An exposed protein surface that mixes greasy and charged side chains poses a chemical problem: a binder must cover the nonpolar parts without stranding a charge away from water or a partner. Here that surface was formed by strands and loops of the archaeal small ribosomal subunit protein eS27, and the binder was a nanobody. All structures and outcomes below were computed, and none was confirmed by experiment.

Target sequence: MPQIKQLILTPRSAFLKIKCPKCGMERIVFSHSTHKVYCEGCGELLVIPTGGKAIINSKEIKRVDL

Starting nanobody: QVQLQESGGGLVQAGGSLRLSCAASGSTFSNFAVGWYRQAPGKQRELVAVIVRTSTDYADSVKGRFTISRDNAKNTVYLQMDSLRPEDTAVYYCNAQDKDDNSAAYWGQGTQVTVSS

Backbone model:
């Protein structure tokens, strides 16, 4: 099962730097993504949309739009 | 439907500088998170720098040497690469992520940077 970490405790959206739990590739995703996002390196499902805050499959999450 | 075109790559000696450009067509960059990634042969693609509006972040390996910037009038993002090292040799890719579009991220074709010792 993917590890799901909810880093954002507020209603505001953000761009997030995340790290693929399988291969370690970093990428930028949107906290309220409307699309599934897959790792460009290995194909692991990283982001699952929910209509609000997306479920993010990463152990390391950092906001990059502060 | 945004198209990204990278430019500015080339061969440079260690200690030298290059400036990469990522020009967008089809839409403006103002709402996008724009990043530079790099991939050396046989290596995994890695995030190098990102800019969101005026906020920036960098990989530890390039902090103090690389600077990402944006020119909204030219719809272009730049990566100024100073104090280049042979380990910076890679294909550099521009990526744009839109919060307001149903599409996923957009990628350019890449530009080769080769740093000789």
């Amino acid at each position: 099962m993917p590890q799901i970490k909810q880093l954002i405790l507020t209603p505001r959206s953000a761009f997030l730097k995340i790290k693929c739990p399988k291969c370690g590739m970093e990428r930028i995703v949107f906290s309220h993504s409307t699309h599934k996002v897959y790792c460009e390196g290995c194909g692991e499902l990283l982001v699952i949309p929910t209509g609000g805050k997306a479920i993010i499959n990463s152990k390391e999450i950092k906001r990059v739009d502060l | 439907q945004v198209q990204l075109q990278e430019s500015g790559g080339g061969l440079v000696q260690a200690g030298g500088s290059l400036r990469l450009s990522c020009a967008a067509s089809g839409s403006t960059f103002s709402n996008f998170a724009v990043g530079w990634y790099r991939q050396a042969p046989g290596k995994q693609r890695e995030l190098v720098a990102v800019i969101v509006r005026t906020s920036t972040d960098y990989a530890d390996s390039v902090k103090g040497r690389f600077t990402i910037s944006r020119d909204n009038a030219k719809n272009t993002v730049y990566l100024q690469m100073d104090s280049l090292r042979p380990e910076d040799t890679a294909v550099y890719y521009c990526n744009a992520q839109d919060k307001d579009d149903n599409s996923a991220a957009y990628w350019g074709q890449g530009t080769q940077v080769t740093v000789s010792s």

Numbering runs sequentially along each chain, without an antibody numbering scheme. Residues belong to the nanobody unless marked as the target's. Each round altered the template, meaning the best design so far, and was compared with it.

In the starting model, A33 of CDR1, V52 of CDR2, and Q97 and K99 of CDR3 gathered around target F15. Framework L47 and CDR2 V50 lay against target I28, while D57 of CDR2 formed salt bridges with target K17 and K62.

In round 1, predicted binding after S55F+N102P deteriorated. S55 in CDR2 had rested on target D65 and hydrogen-bonded to the backbone of target L66, and N102 in CDR3 had grazed target T34 and H35. Phenylalanine lacks serine's hydroxyl and proline restricts a loop, so either could have interfered. The variant had no reliable placement from which to read new contacts.

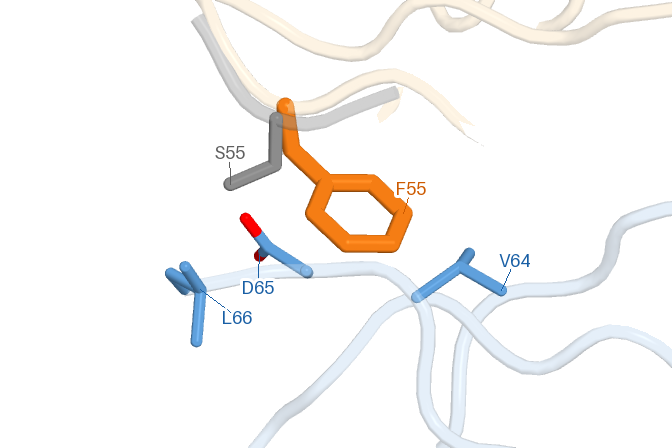
S55F beside target V64, D65 and L66, with the old side chain gray, the new one orange and target residues blue. These views use one predicted model apiece and draw its polar contacts as dashes; the text counts only contacts that most of the models share.

Carrying D57R+S103G in round 2, the nanobody was predicted to bind like the template, which was kept. R57 gave up the salt bridges to the target lysines and lay against target V64, while G103 in CDR3 stayed in only light contact. Arginine's long hydrocarbon stem may have compensated, so the salt bridges did not appear indispensable.

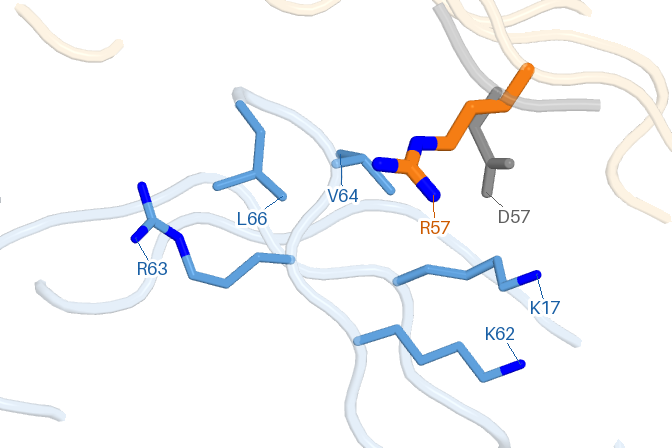
D57R near target K17, K62 and V64.

The modelled grip of round 3's N31V+V50W+V52R+Q97D variant loosened, and its position on the target was uncertain. N31 had only brushed target F15, but the valines and Q97 had together covered target F15, I28 and V64. Adding a bulky ring and charged groups around this nonpolar patch plausibly disrupted it, though no single change could be blamed.

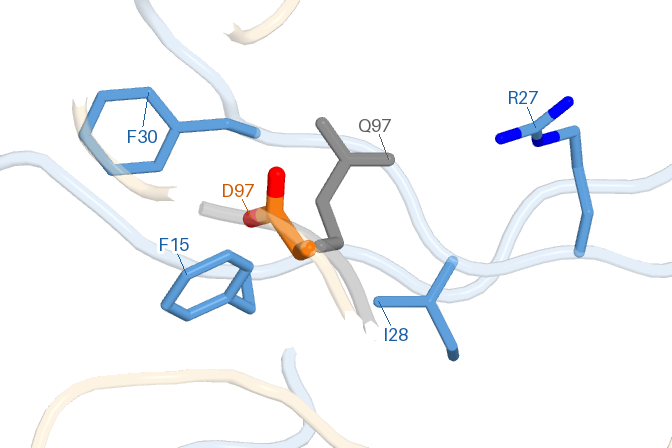
Q97D laid onto the template's pose, near target F15, R27, I28 and F30.

Round 4 set Q97N+S103K against the template, and the computed outcome was flat. The shorter amide at 97 traded contact with target F15 for target I28, and K103 skimmed target H35 just as serine had. Position 103 seemed to have room to spare. Neither change was retained.

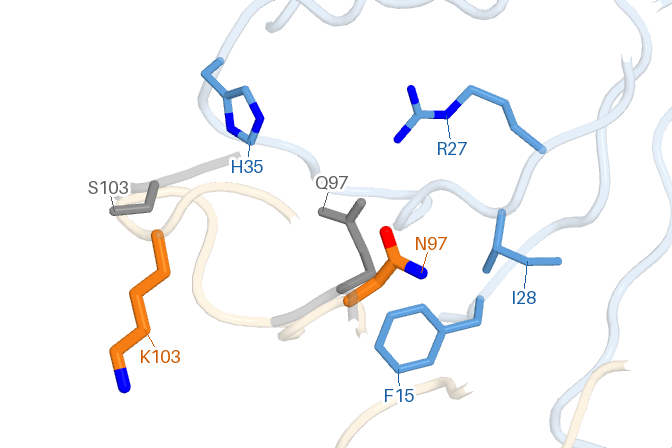
Q97N+S103K with target F15, R27, I28 and H35.

Predicted binding after A33R+V50K+D57S+A105G, in round 5, declined, with no dependable arrangement of the complex. A33 and V50 had faced nonpolar target side chains, where long cations would probably be costly to bury. Serine also removed the charge at 57, and glycine trimmed a CDR3 residue that had hardly reached target R27.

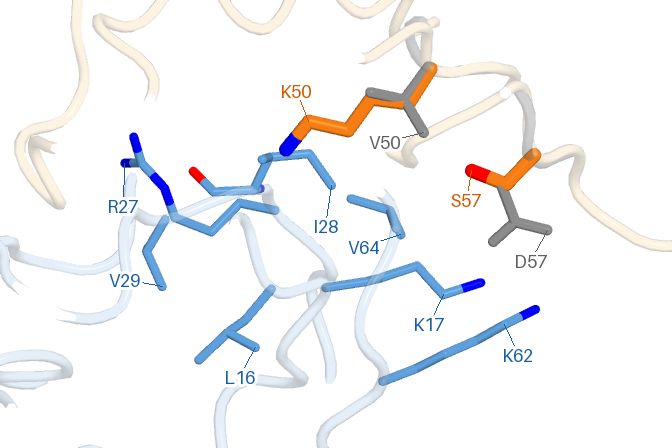
D57S+V50K laid onto the template's pose, near target K17, I28, K62 and V64.

With A33L+D57Q+N102S+A105D in round 6, the nanobody was expected to bind worse than the template. Leucine demanded more room beside target F15, glutamine could not keep the salt bridges, and serine shortened the light contact at 102. Aspartate at 105 might have paired with target R27, but no trustworthy structure emerged to show it.

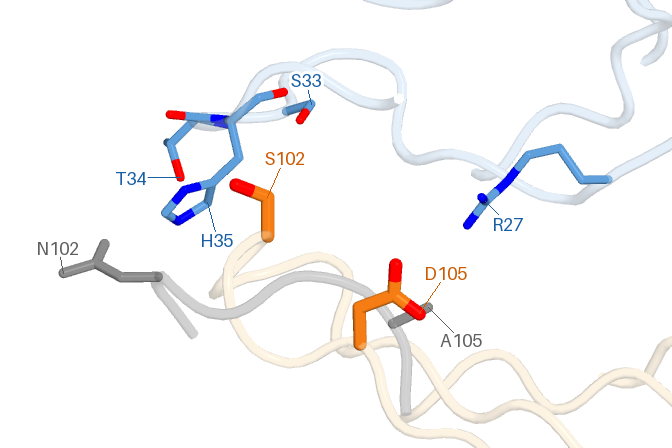
N102S+A105D laid onto the template's pose, near target R27, S33, T34 and H35.

In round 7, the computed hold of A33S+S103E weakened, and the variant could not be placed with confidence. Serine put a hydroxyl where a methyl had met target F15, and glutamate brought a negative charge near target H35. The earlier tolerance at 103 cast some suspicion on A33S, although an acid there was a new test.

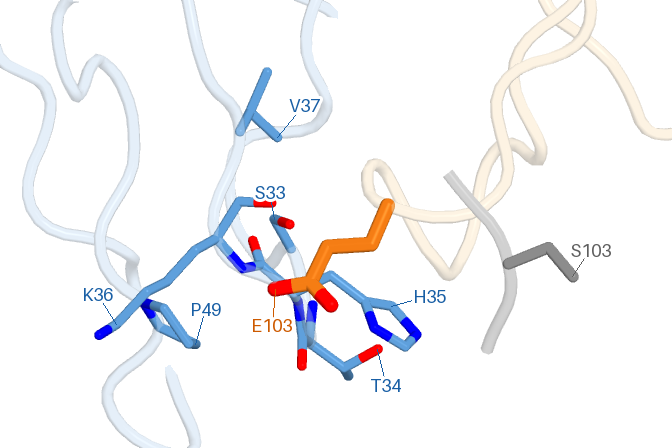
S103E laid onto the template's pose, near target T34, H35 and K36.

Round 8 compared N31Y+A33T+S55R+D57G with the template, and the predicted effect on binding was negative. Larger residues replaced those near target F15, arginine replaced the serine bonded to target L66, and glycine left nothing to reach the target lysines. Without a settled binding mode, these effects could not be separated.

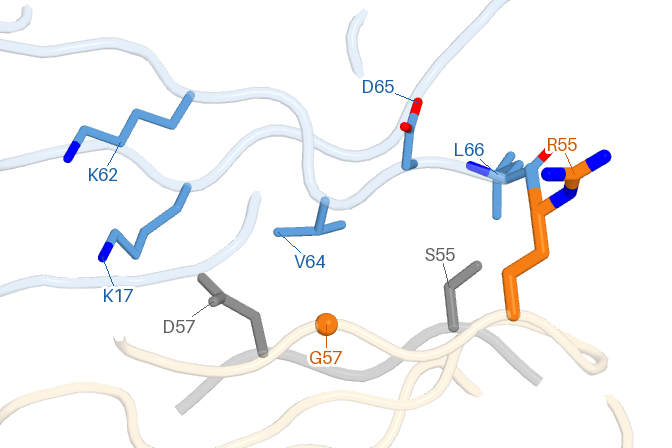
S55R+D57G near target K17, K62, D65 and L66.

Modelled binding after round 9's V50I+D57K+K99S+S103A fell, leaving the new contacts unknown. K99 had lain against target F15 and F30, and serine lacks the carbon chain to do so. Isoleucine added bulk by target I28, lysine faced the target's own lysines, and alanine altered a marginal contact. Charge reversal alone was an incomplete explanation, since D57R had been tolerated.

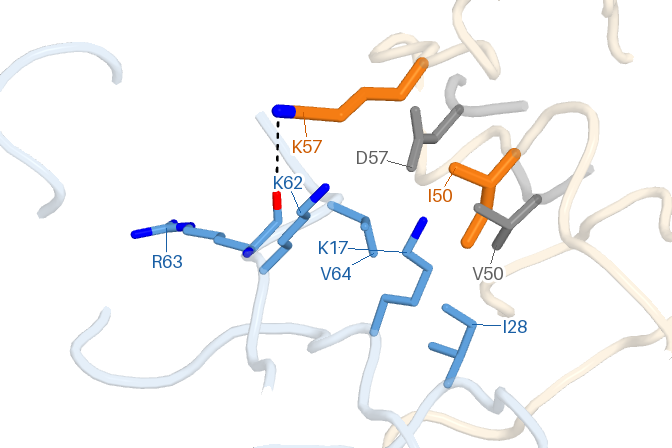
D57K+V50I near target K17, I28, K62 and V64.

Bearing V52F+K99R+D101S+A105K in round 10, the nanobody was predicted to bind about as well as the template. F52 kept target F15 and D65 but lost target V64, and R99 preserved contact with target F15 and F30. S101 in CDR3 gained a hydrogen bond to the backbone of target F30, whereas K105 found no steady partner and S55 lost its bond to target L66. Gains and losses apparently balanced, and the template stayed.

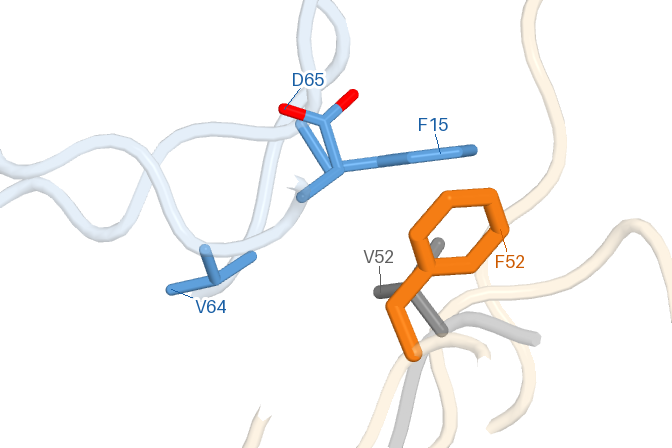
V52F with target F15, V64 and D65.

The predicted grip of S55F+N102Y, in round 11, slackened, and no reliable complex was obtained. Aromatic rings replaced small polar residues beside target D65 and target H35. This echoed round 1, making F55 a suspect, but N102 had been replaced both times as well.

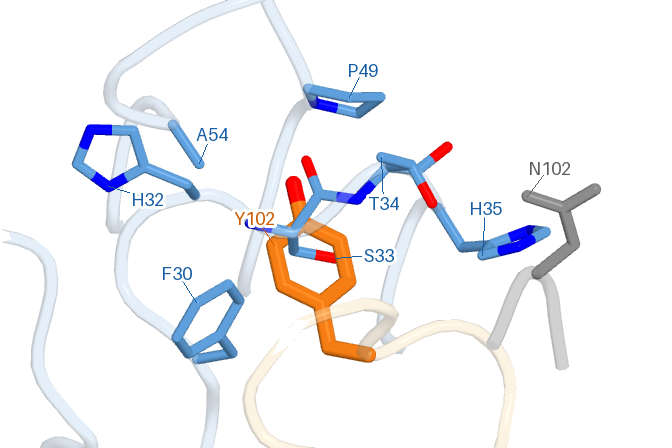
N102Y laid onto the template's pose, near target F30, S33, T34 and H35.

Round 12 weighed S55G+A105R against the template, and the computed outcome was positive. Where alanine had scarcely touched target R27, R105 lay against it despite their like charges and formed a salt bridge with target E40. Arginine's flat guanidinium group can stack on another, which may explain why it found a place that lysine had not. G55 lost serine's contacts, but neighboring T54 now hydrogen-bonded to target D65 and the backbone of target L66. Although framework Y37 lost its contacts, this variant became the template.

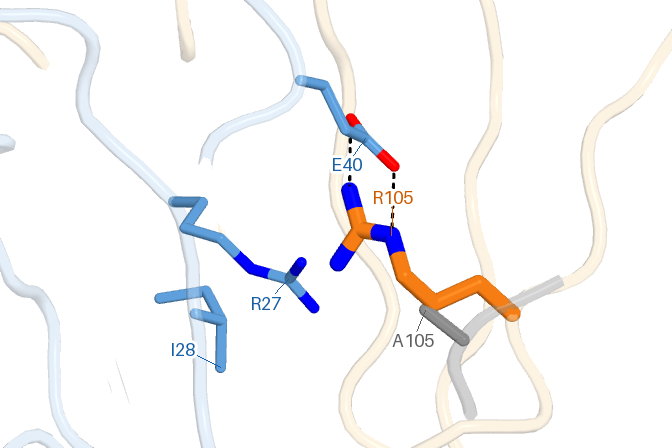
A105R with target R27, I28 and E40.

In round 13, predicted binding after V52N+D57S+K99V+R105L deteriorated sharply, and the placement became unreliable. Asparagine made the contact with target F15 and V64 polar, and valine shortened the reach toward target F30. Neither S57 nor L105 could form a salt bridge. Disturbing so many anchors together probably accounted for the size of the loss.

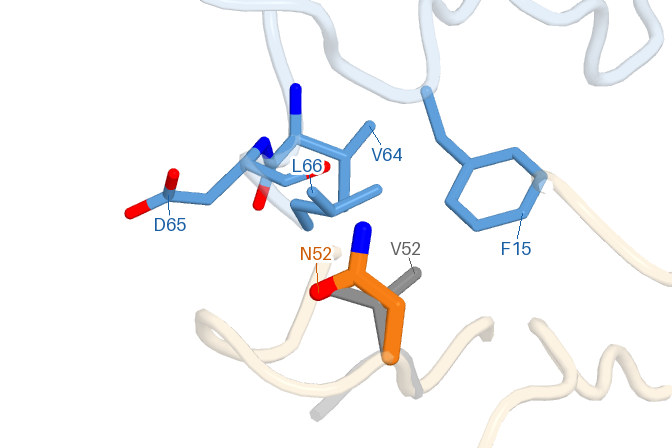
V52N laid onto the template's pose, near target F15, V64, D65 and L66.

Carrying R53D+D100F in round 14, the nanobody was predicted to bind better than the template. D100 in CDR3 had only grazed target T34, whereas F100 settled against target F15 and F30. Position 53 in CDR2 remained peripheral, so aromatic packing was the likelier cause, though it was not tested alone. N102 gained a backbone hydrogen bond to target R27, while A33 left target F15, L47 left target I28, and framework R45 lost a salt bridge to target E40. Both changes were carried forward.

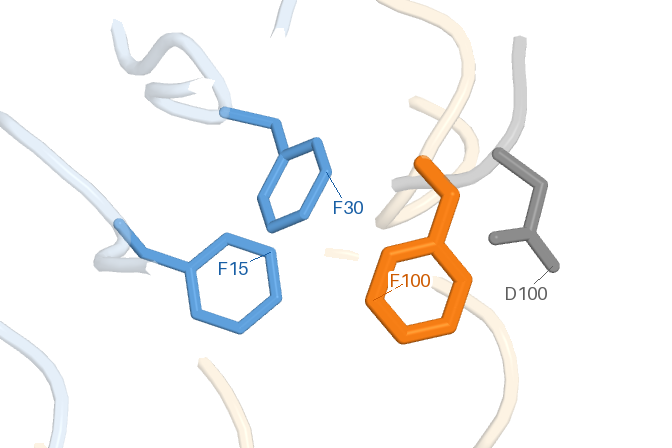
D100F with target F15 and F30.

The modelled grip of round 15's F32Y+V34M+V50S+S103T variant tightened. The CDR1 positions 32 and 34 had no steady target contact before or after, and S50 and T103 kept their predecessors' contacts with target I28 and H35. L47 gained target R27 and I28, while F100 lost target F15. These contacts did not clearly explain the gain, though a smaller residue at 50 may have let L47 approach. The variant became the template.

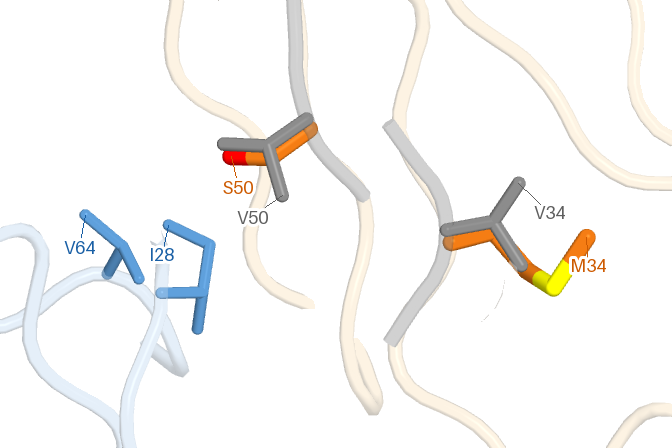
V50S+V34M with target I28 and V64.

Round 16 tested S50Y+D57H against the template, and the computed outcome was strongly negative, with no credible placement. Tyrosine put a large ring where serine had fitted against target I28, and histidine removed the acid that paired with target K17 and K62. Crowding at 50 would be consistent with the earlier losses involving tryptophan, lysine and isoleucine there.

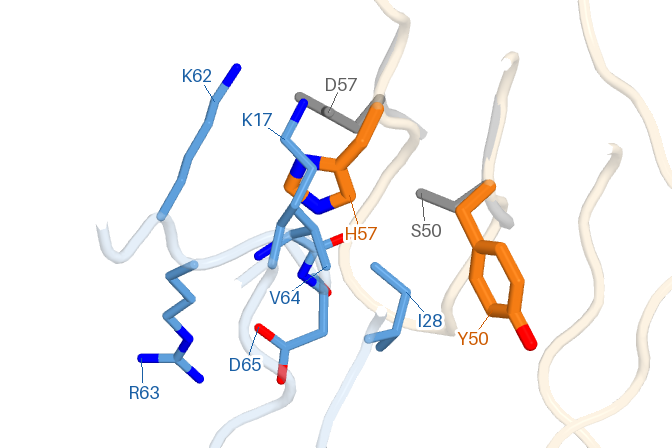
D57H+S50Y laid onto the template's pose, near target K17, I28, K62 and V64.

Predicted binding after N31D+D101R, in round 17, remained comparable. Position 31 stayed away from the target, R101 lost aspartate's hydrogen bond to target H35, and F100 regained target F15. The lost bond was apparently minor or offset, and the template was kept.

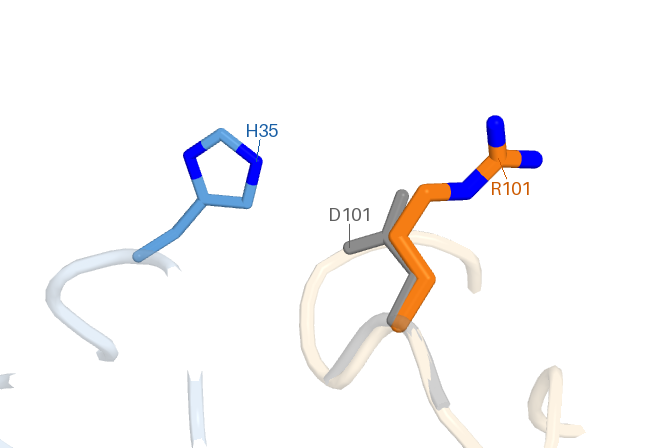
D101R beside target H35.

The best design overall was therefore that of round 15, which carried F32Y+V34M+V50S+R53D+S55G+D100F+S103T+A105R. It had a confidently modelled interface and was predicted to bind far better than the starting nanobody.

Final nanobody: QVQLQESGGGLVQAGGSLRLSCAASGSTFSNYAMGWYRQAPGKQRELVASIVDTGTDYADSVKGRFTISRDNAKNTVYLQMDSLRPEDTAVYYCNAQDKFDNTARYWGQGTQVTVSS

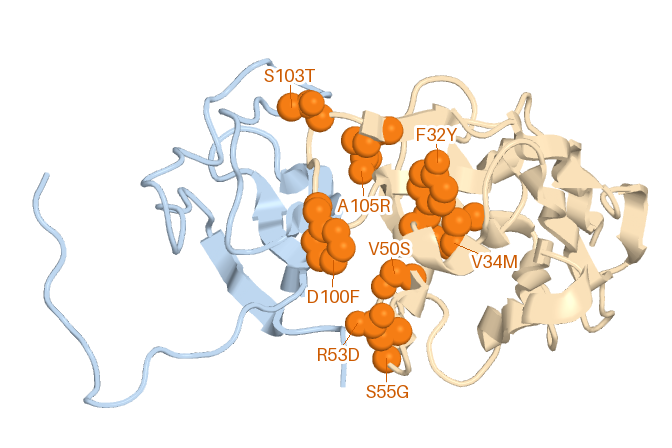
The final complex, with the target pale blue, the nanobody pale orange and side chains that differ from the start as orange spheres.

Because changes always came in groups, the preferences for this target are inferences. The predictions favored covering target F15 and F30 with a nonpolar residue at 52, a long side chain at 99 and an aromatic ring at 100. Over target I28, they favored L47 beside a small residue at 50. Around this center, the best model had R105 reaching target E40, D57 pairing with target K17 and K62, and glycine at 55. It also kept the amides Q97 and N102, which hydrogen-bonded to the target backbone at I28 and F30, respectively. Positions 31, 101 and 103 appeared more forgiving.

What the predictions disfavored were combinations that enlarged position 50 or 55, made 52 polar, shortened 99, or replaced A33 or N102. The favored binder offered close nonpolar packing without crowding, with its main charged anchors placed where an opposite charge could meet them.